# Designing a minibinder against CheW

The target is CheW from Cyanobacteriota, a member of a family of adaptor proteins in bacterial chemotaxis.

Target sequence: MISASNLNLSPDRESLAASSSSPDLQKFLRFQLGGKDTTLIAVEPIVEIIPLNIREILPVPQMPSYVLGIYNWRGDMLWLSDLGHLVGFPPLFQSRASASRAMAIVVGSEEKSMGLVVSEVTDIEAYSRAQMRPSDPQLFSDRLLPFLQGYFITDSNEILVALEVRSLFQVPTWRSLV

The binder has 63 residues and meets the target with two helices.

Starting sequence: SSEKEREKRALRPRYRIYKERAFKLMRLNERLFKQGKITKKQFDSRMNMLQGIAAEYEELIAQ

Structure prediction before any mutation:
Amino acid sequence: MISASNLNLSPDRESLAASSSSPDLQKFLRFQLGGKDTTLIAVEPIVEIIPLNIREILPVPQMPSYVLGIYNWRGDMLWLSDLGHLVGFPPLFQSRASASRAMAIVVGSEEKSMGLVVSEVTDIEAYSRAQMRPSDPQLFSDRLLPFLQGYFITDSNEILVALEVRSLFQVPTWRSLV
Amino acid sequence: SSEKEREKRALRPRYRIYKERAFKLMRLNERLFKQGKITKKQFDSRMNMLQGIAAEYEELIAQ
């Protein structure tokens, strides 16, 4: 089980060495959703990252396809979202490789919790908020835009897509359930 | 149609598994309340929801 408090946050190996006095740095969890671009979520709302036992998910009938169901998390009932499918990628569990690697990113907002299910989580890195580009409907799908905090382009031309956790809790289905 | 009936029959064992998961979570909810780890309000709300889910799977099994 991986919680946000157990993540390695070495200042010497992060961007601190590149900009040790940069007060606008924000730490993000890096992960993949099913496209080529890396996805980011700020670390602050992350409660825990856990490996998912898919045989313990209780599916709930008559829900949108991105609602995976209910999961026992530390004796709590946690709703699970297929985050990639919510934003327009194919369902995670259509791929047996993705299903076998599934992780839940447990996020919190205003006393509520939700599990964001993804196939892979890579690392934590800091990025300058001053370098975050505003969302652009010419670049991103209509399904992604409601959750887009912004994006970065790295020196190696990698696109990093930052999602806002608070917006995920505003999806109508989640507002009524969580 | 006969294709819909074949689907129902094929899915019935899966619905039984899901109903069992609902009962497993109900038993967990009971243990947590007994241990004082959740309030009565939390216990009642969760139990009502889980009972509703189990009832929906029972209907799917019966079809």

The site on CheW includes a nonpolar loop running through Leu58, Pro59, Val60 and Pro61, together with the strand residues Ile70, Met77 and Trp79. Charged groups come from target Arg55, Glu56, Arg74 and Asp76, and exposed backbone offers hydrogen bonds.

All structures and binding outcomes here are computed, not measured. Each variant is made from the best design so far, the incumbent, and compared with it.

## 1. L50W

Binder Leu50, on helix 2, rests against target Met77. With tryptophan here, predicted binding is greatly reduced. No reliable binding pose emerges, possibly because the large indole ring cannot fit the space that leucine fills.

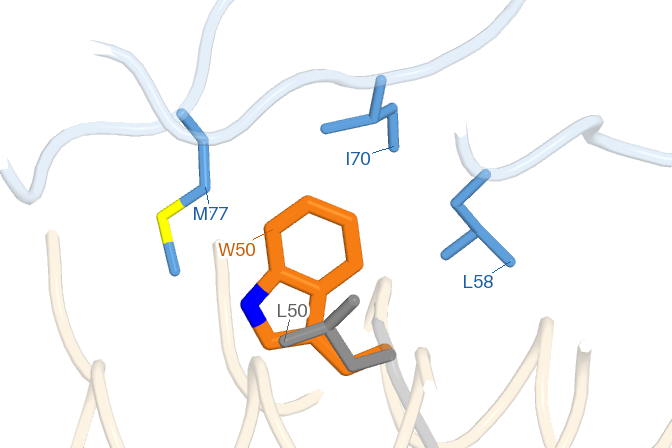
L50W, with the old side chain in gray, the new one in orange, and target Leu58, Ile70 and Met77 in blue. Dashes in these pictures mark polar contacts in a single prediction; the description keeps to bonds found in a majority of the models.

## 2. I53L/E56I

On helix 2, binder Ile53 contacts target Leu58 and Val60, while binder Glu56 lies against target Pro61. The pair of mutations is predicted to be severely damaging, and the complex cannot be modelled with confidence. Leucine branches differently from isoleucine and may fit the loop poorly, but either change could be responsible.

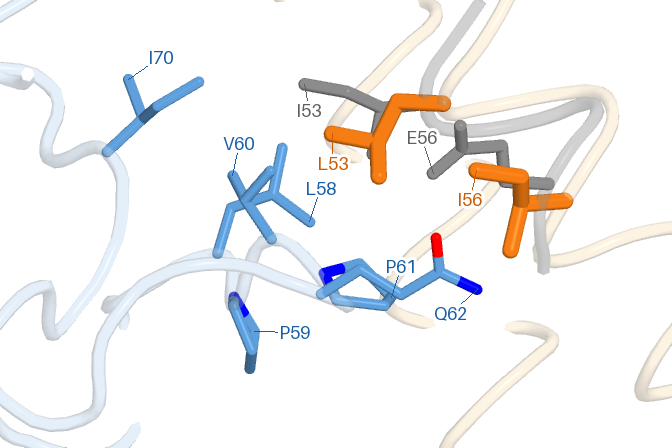
I53L/E56I beside target residues Leu58 to Gln62 and Ile70.

## 3. Y18F/A22V

Binder Tyr18 and Ala22, on helix 1, touch target Pro59 and Leu58 respectively. Predicted binding is sharply reduced in this variant. Both new residues keep the same partners, so the contacts do not explain the loss. The missing hydroxyl or valine's extra bulk might matter.

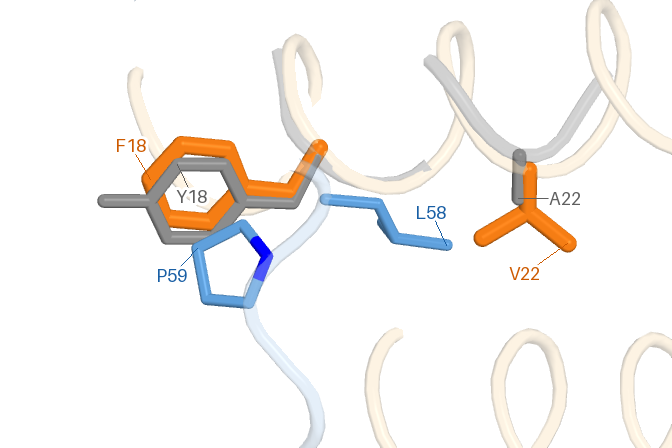
Y18F/A22V with target Leu58 and Pro59.

## 4. I53M

Binder Ile53, which meets target Leu58 and Val60, now changes alone. Methionine is predicted to be highly damaging and leaves the binder's placement uncertain. Since both residues are nonpolar, the loop probably needs isoleucine's compact, branched shape.

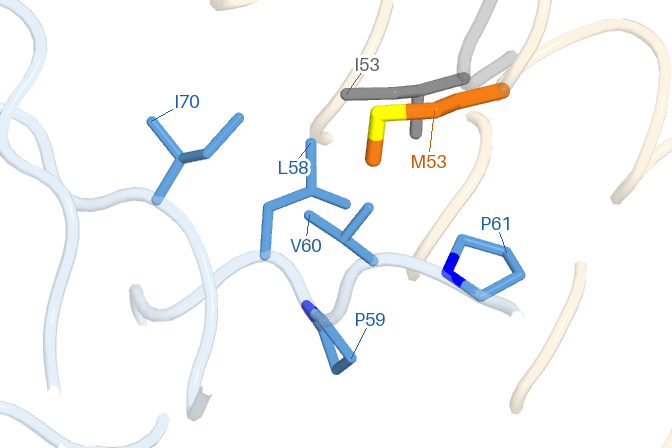
I53M near target residues Leu58 to Pro61 and Ile70.

## 5. A22F

Binder Ala22 places a single methyl group against target Leu58. Substituting phenylalanine greatly reduces predicted binding. No dependable model of the complex results, and a likely reason is that the ring keeps helix 1 from approaching the target closely.

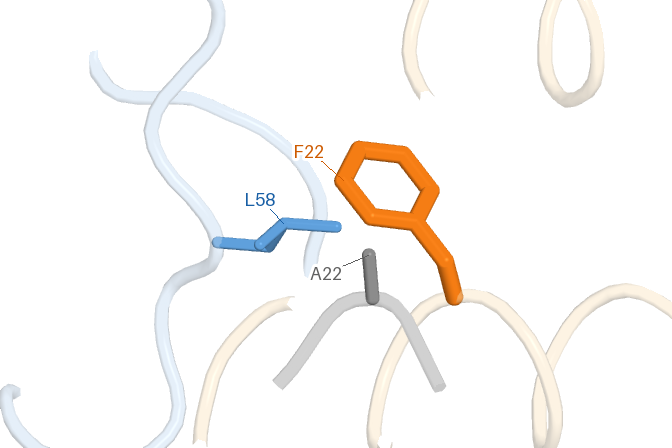
A22F beside target Leu58.

## 6. Y18E/K24E

On helix 1, binder Tyr18 covers target Pro59, and binder Lys24 forms a salt bridge with target Glu56. Making both glutamate is predicted to be very damaging.

Glu18 still reaches the proline, but Glu24 has no lasting partner. Binder Arg21 loses its packing against target Arg55 and its hydrogen bond to the target Ile57 backbone, and binder Ala22 leaves target Leu58. Charge repulsion and the loss of an aromatic surface may both loosen this helix.

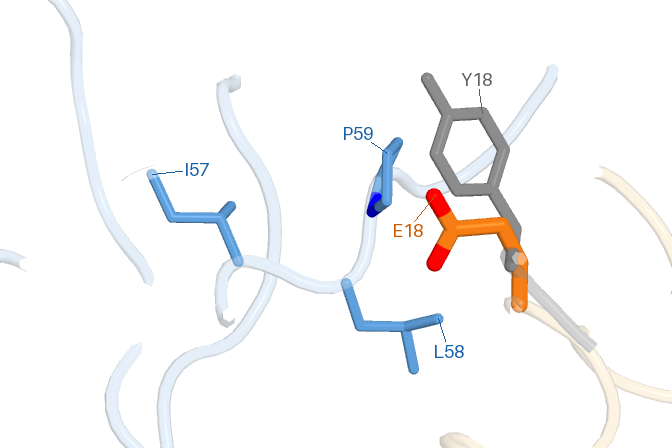
Y18E with target Ile57, Leu58 and Pro59.

## 7. I53L/E56K

Leucine again replaces binder Ile53, the partner of target Leu58 and Val60, while lysine replaces binder Glu56 beside target Pro61. Predicted binding is heavily reduced, with no trustworthy pose. Every variant altering Ile53 has fared badly, which casts suspicion on I53L, although that mutation is not tested alone.

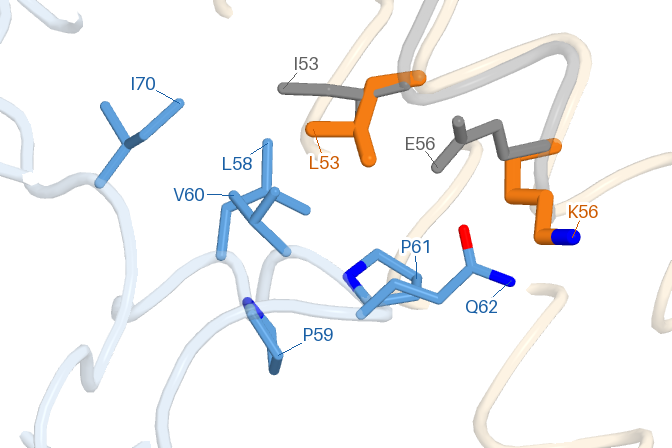
I53L/E56K alongside target residues Leu58 to Gln62 and Ile70.

## 8. L32Y/E58D

Binder Leu32, on helix 1, touches target Gly75, whereas binder Glu58, on helix 2, makes no consistent contact. Predicted binding is improved, and this variant replaces the starting design as the incumbent.

Tyr32 keeps the glycine contact and adds a hydrogen bond to the target Arg74 backbone. Asp58 stays unengaged, while binder Leu60 now meets target Pro61. Tyrosine's ability to both pack and hydrogen-bond may help, but the effects of the two mutations cannot be separated.

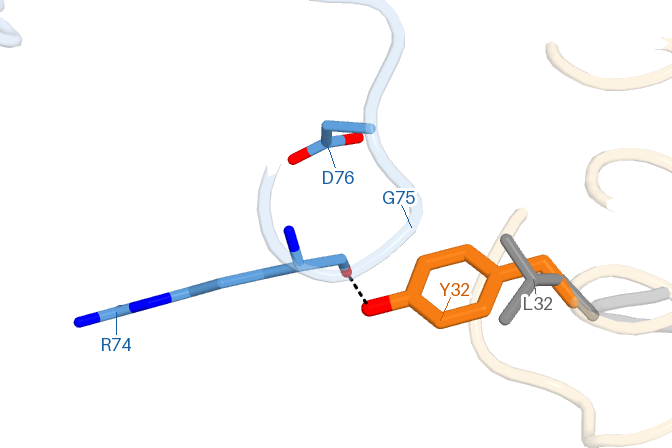
L32Y with target Arg74, Gly75 and Asp76.

## 9. K24E

This mutation reverses the charge of binder Lys24, the salt-bridge partner of target Glu56. It is predicted to be damaging. Glu24 sits close to the target's carboxylate, so repulsion probably replaces attraction. Binder Leu60 also loses contact with target Pro61.

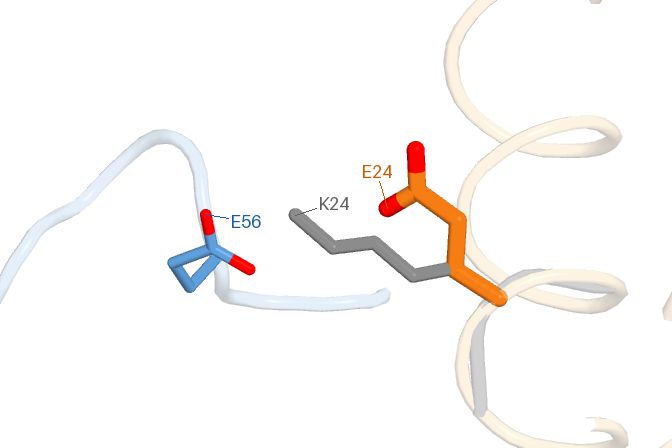
K24E beside target Glu56.

## 10. R46Q

Binder Arg46, on helix 2, forms a salt bridge with target Asp76 and leans on target Met77. Glutamine is predicted to be advantageous, and R46Q joins L32Y/E58D in the incumbent.

Gln46 hydrogen-bonds to the backbone of target Gly75 and Met77 while nestling against Asp76 and Met77. Binder Gln42 gains a hydrogen bond to target Asp76, and binder Leu25 and Ile38 gain contacts with target Ile70 and Gly75 respectively. Binder Tyr32 loses its hydrogen bond. The shorter, neutral amide, which can both donate and accept hydrogen bonds, seems to suit this backbone well enough to outweigh the lost salt bridge.

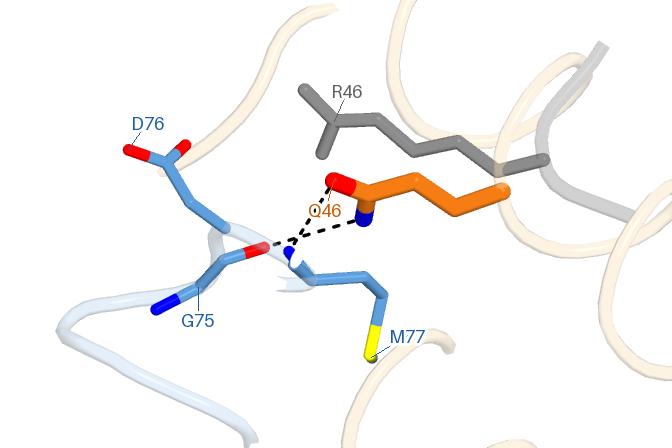
R46Q with target Gly75, Asp76 and Met77.

## 11. R14I/E56M

Binder Arg14, on helix 1, has no regular target partner, and binder Glu56 only grazes target Pro61 and Gln62. Predicted binding is essentially unchanged, so the incumbent stays. Met56 settles against the proline, while Ile14 remains uninvolved. Both positions appear peripheral, which further implicates I53L in variants 2 and 7.

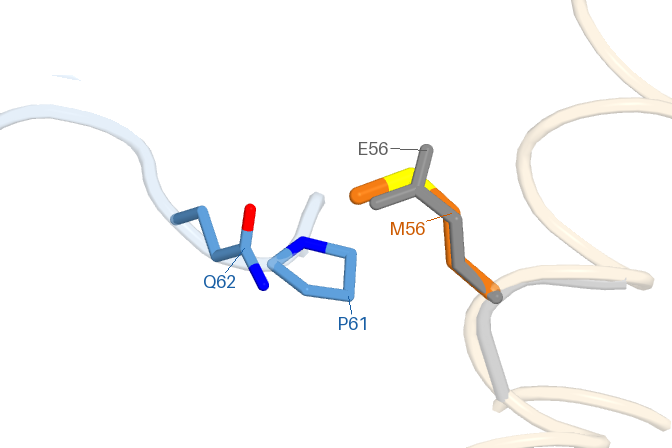
E56M near target Pro61 and Gln62.

## 12. Y32D

Binder Tyr32 lies against target Arg74 and Gly75. Aspartate is predicted to be tolerated, without a gain that would carry it forward. Asp32 retains the glycine contact, and binder Met49 picks up target Leu177. The aromatic ring therefore looks dispensable, at least with Gln46 present in the binder.

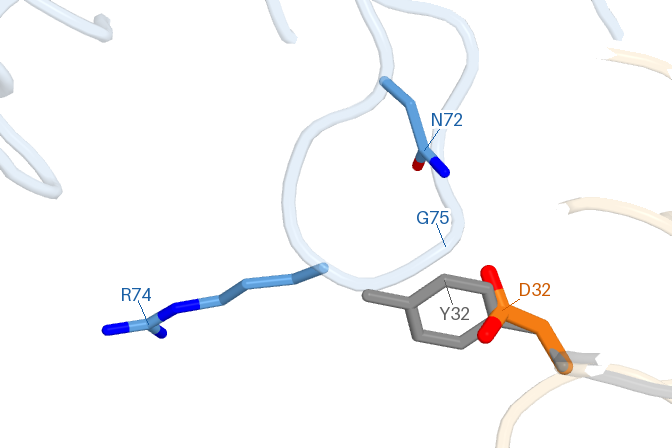
Y32D with target Asn72, Arg74 and Gly75.

## 13. Y18V/Q42R

Binder Tyr18 rests on target Pro59, and binder Gln42, on helix 2, hydrogen-bonds to target Asp76. Together the mutations greatly reduce predicted binding.

Val18 still touches the proline and Arg42 makes a salt bridge with the aspartate, so the contacts offer no clear explanation. All three variants replacing Tyr18 suffer large losses, suggesting a need for tyrosine, but each carries a second mutation.

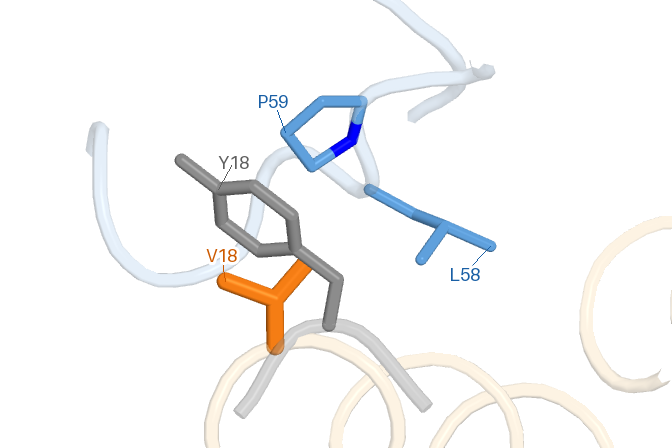
Y18V beside target Leu58 and Pro59.

## 14. A22K/L28M

On helix 1, binder Ala22 contacts target Leu58, and binder Leu28 contacts target Asn72. This combination is predicted to be strongly damaging.

Met28 keeps its partner, but Lys22 hardly reaches the leucine. Binder Arg14, Ile17 and Tyr18 gain contacts along the target's nonpolar loop, while binder Leu25 loses target Ile70 and binder Ile53 loses target Leu58. The long lysine may shift the helices, consistent with limited room at position 22, though L28M could contribute.

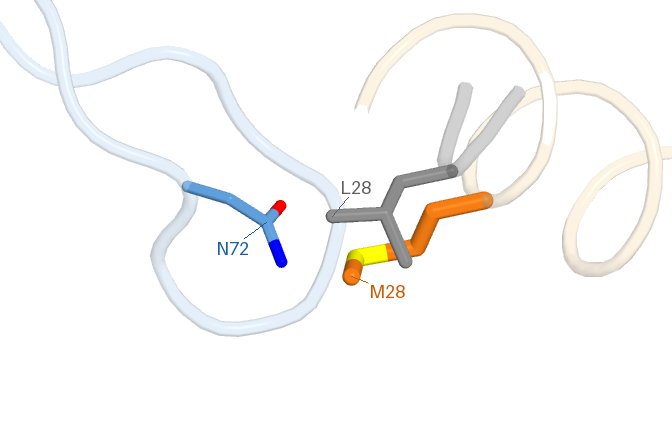
L28M with target Asn72.

## 15. L50K

Lysine replaces binder Leu50, which packs against target Met77. Predicted binding is reduced by a wide margin.

Lys50 contacts target Ile70 instead. Target Met77 also loses its contact with binder Leu25 and its backbone hydrogen bond with binder Gln46, which now bonds to target Asp76. Binder Tyr32 parts from target Arg74. Taken with L50W, this suggests that position 50 needs a nonpolar side chain of moderate size.

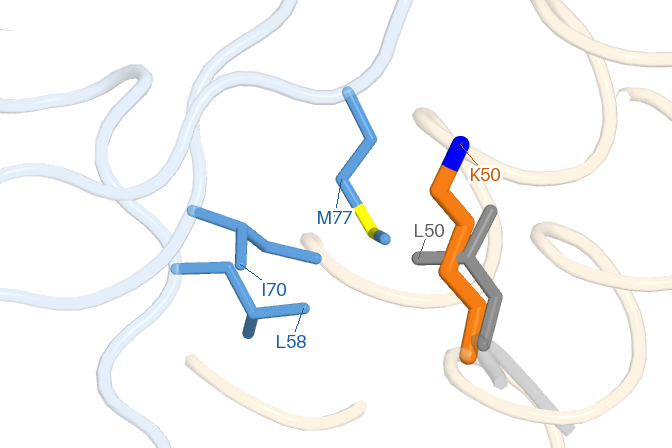
L50K near target Leu58, Ile70 and Met77.

## The final design

The best design is variant 10, carrying L32Y/R46Q/E58D. Its predicted binding is greatly improved over the start, and its interface is modelled with confidence.

Final sequence: SSEKEREKRALRPRYRIYKERAFKLMRLNERYFKQGKITKKQFDSQMNMLQGIAAEYDELIAQ

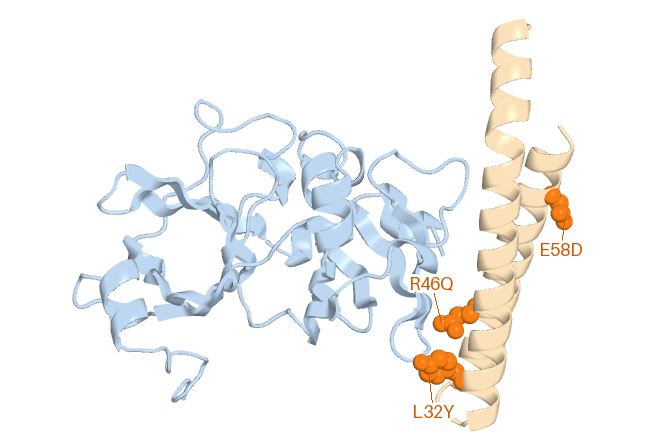
The final complex, with the target in pale blue, the binder in pale orange, and side chains that differ from the start as orange spheres.

## What CheW wants from a binder

The predictions favor a closely fitted nonpolar core. On the binder, this means a small Ala22 against target Leu58, a branched Ile53 against target Leu58 and Val60, and a medium-sized Leu50 against target Met77. Binder Tyr18 is probably worth keeping on target Pro59. Binder Leu25 adds packing, and binder Arg21 and Tyr57 hydrogen-bond to the target backbone, although no variant tests these three.

Around the core, the predictions favor a positive charge at binder position 24, facing target Glu56, and glutamine at binder position 46, bonding to the backbone of target Gly75 and Met77. Binder positions 14, 32 and 56 appear more permissive. The modelled results argue against extra bulk at binder position 22, a large ring or positive charge at 50, a reshaped side chain at 53, and a negative charge at 24.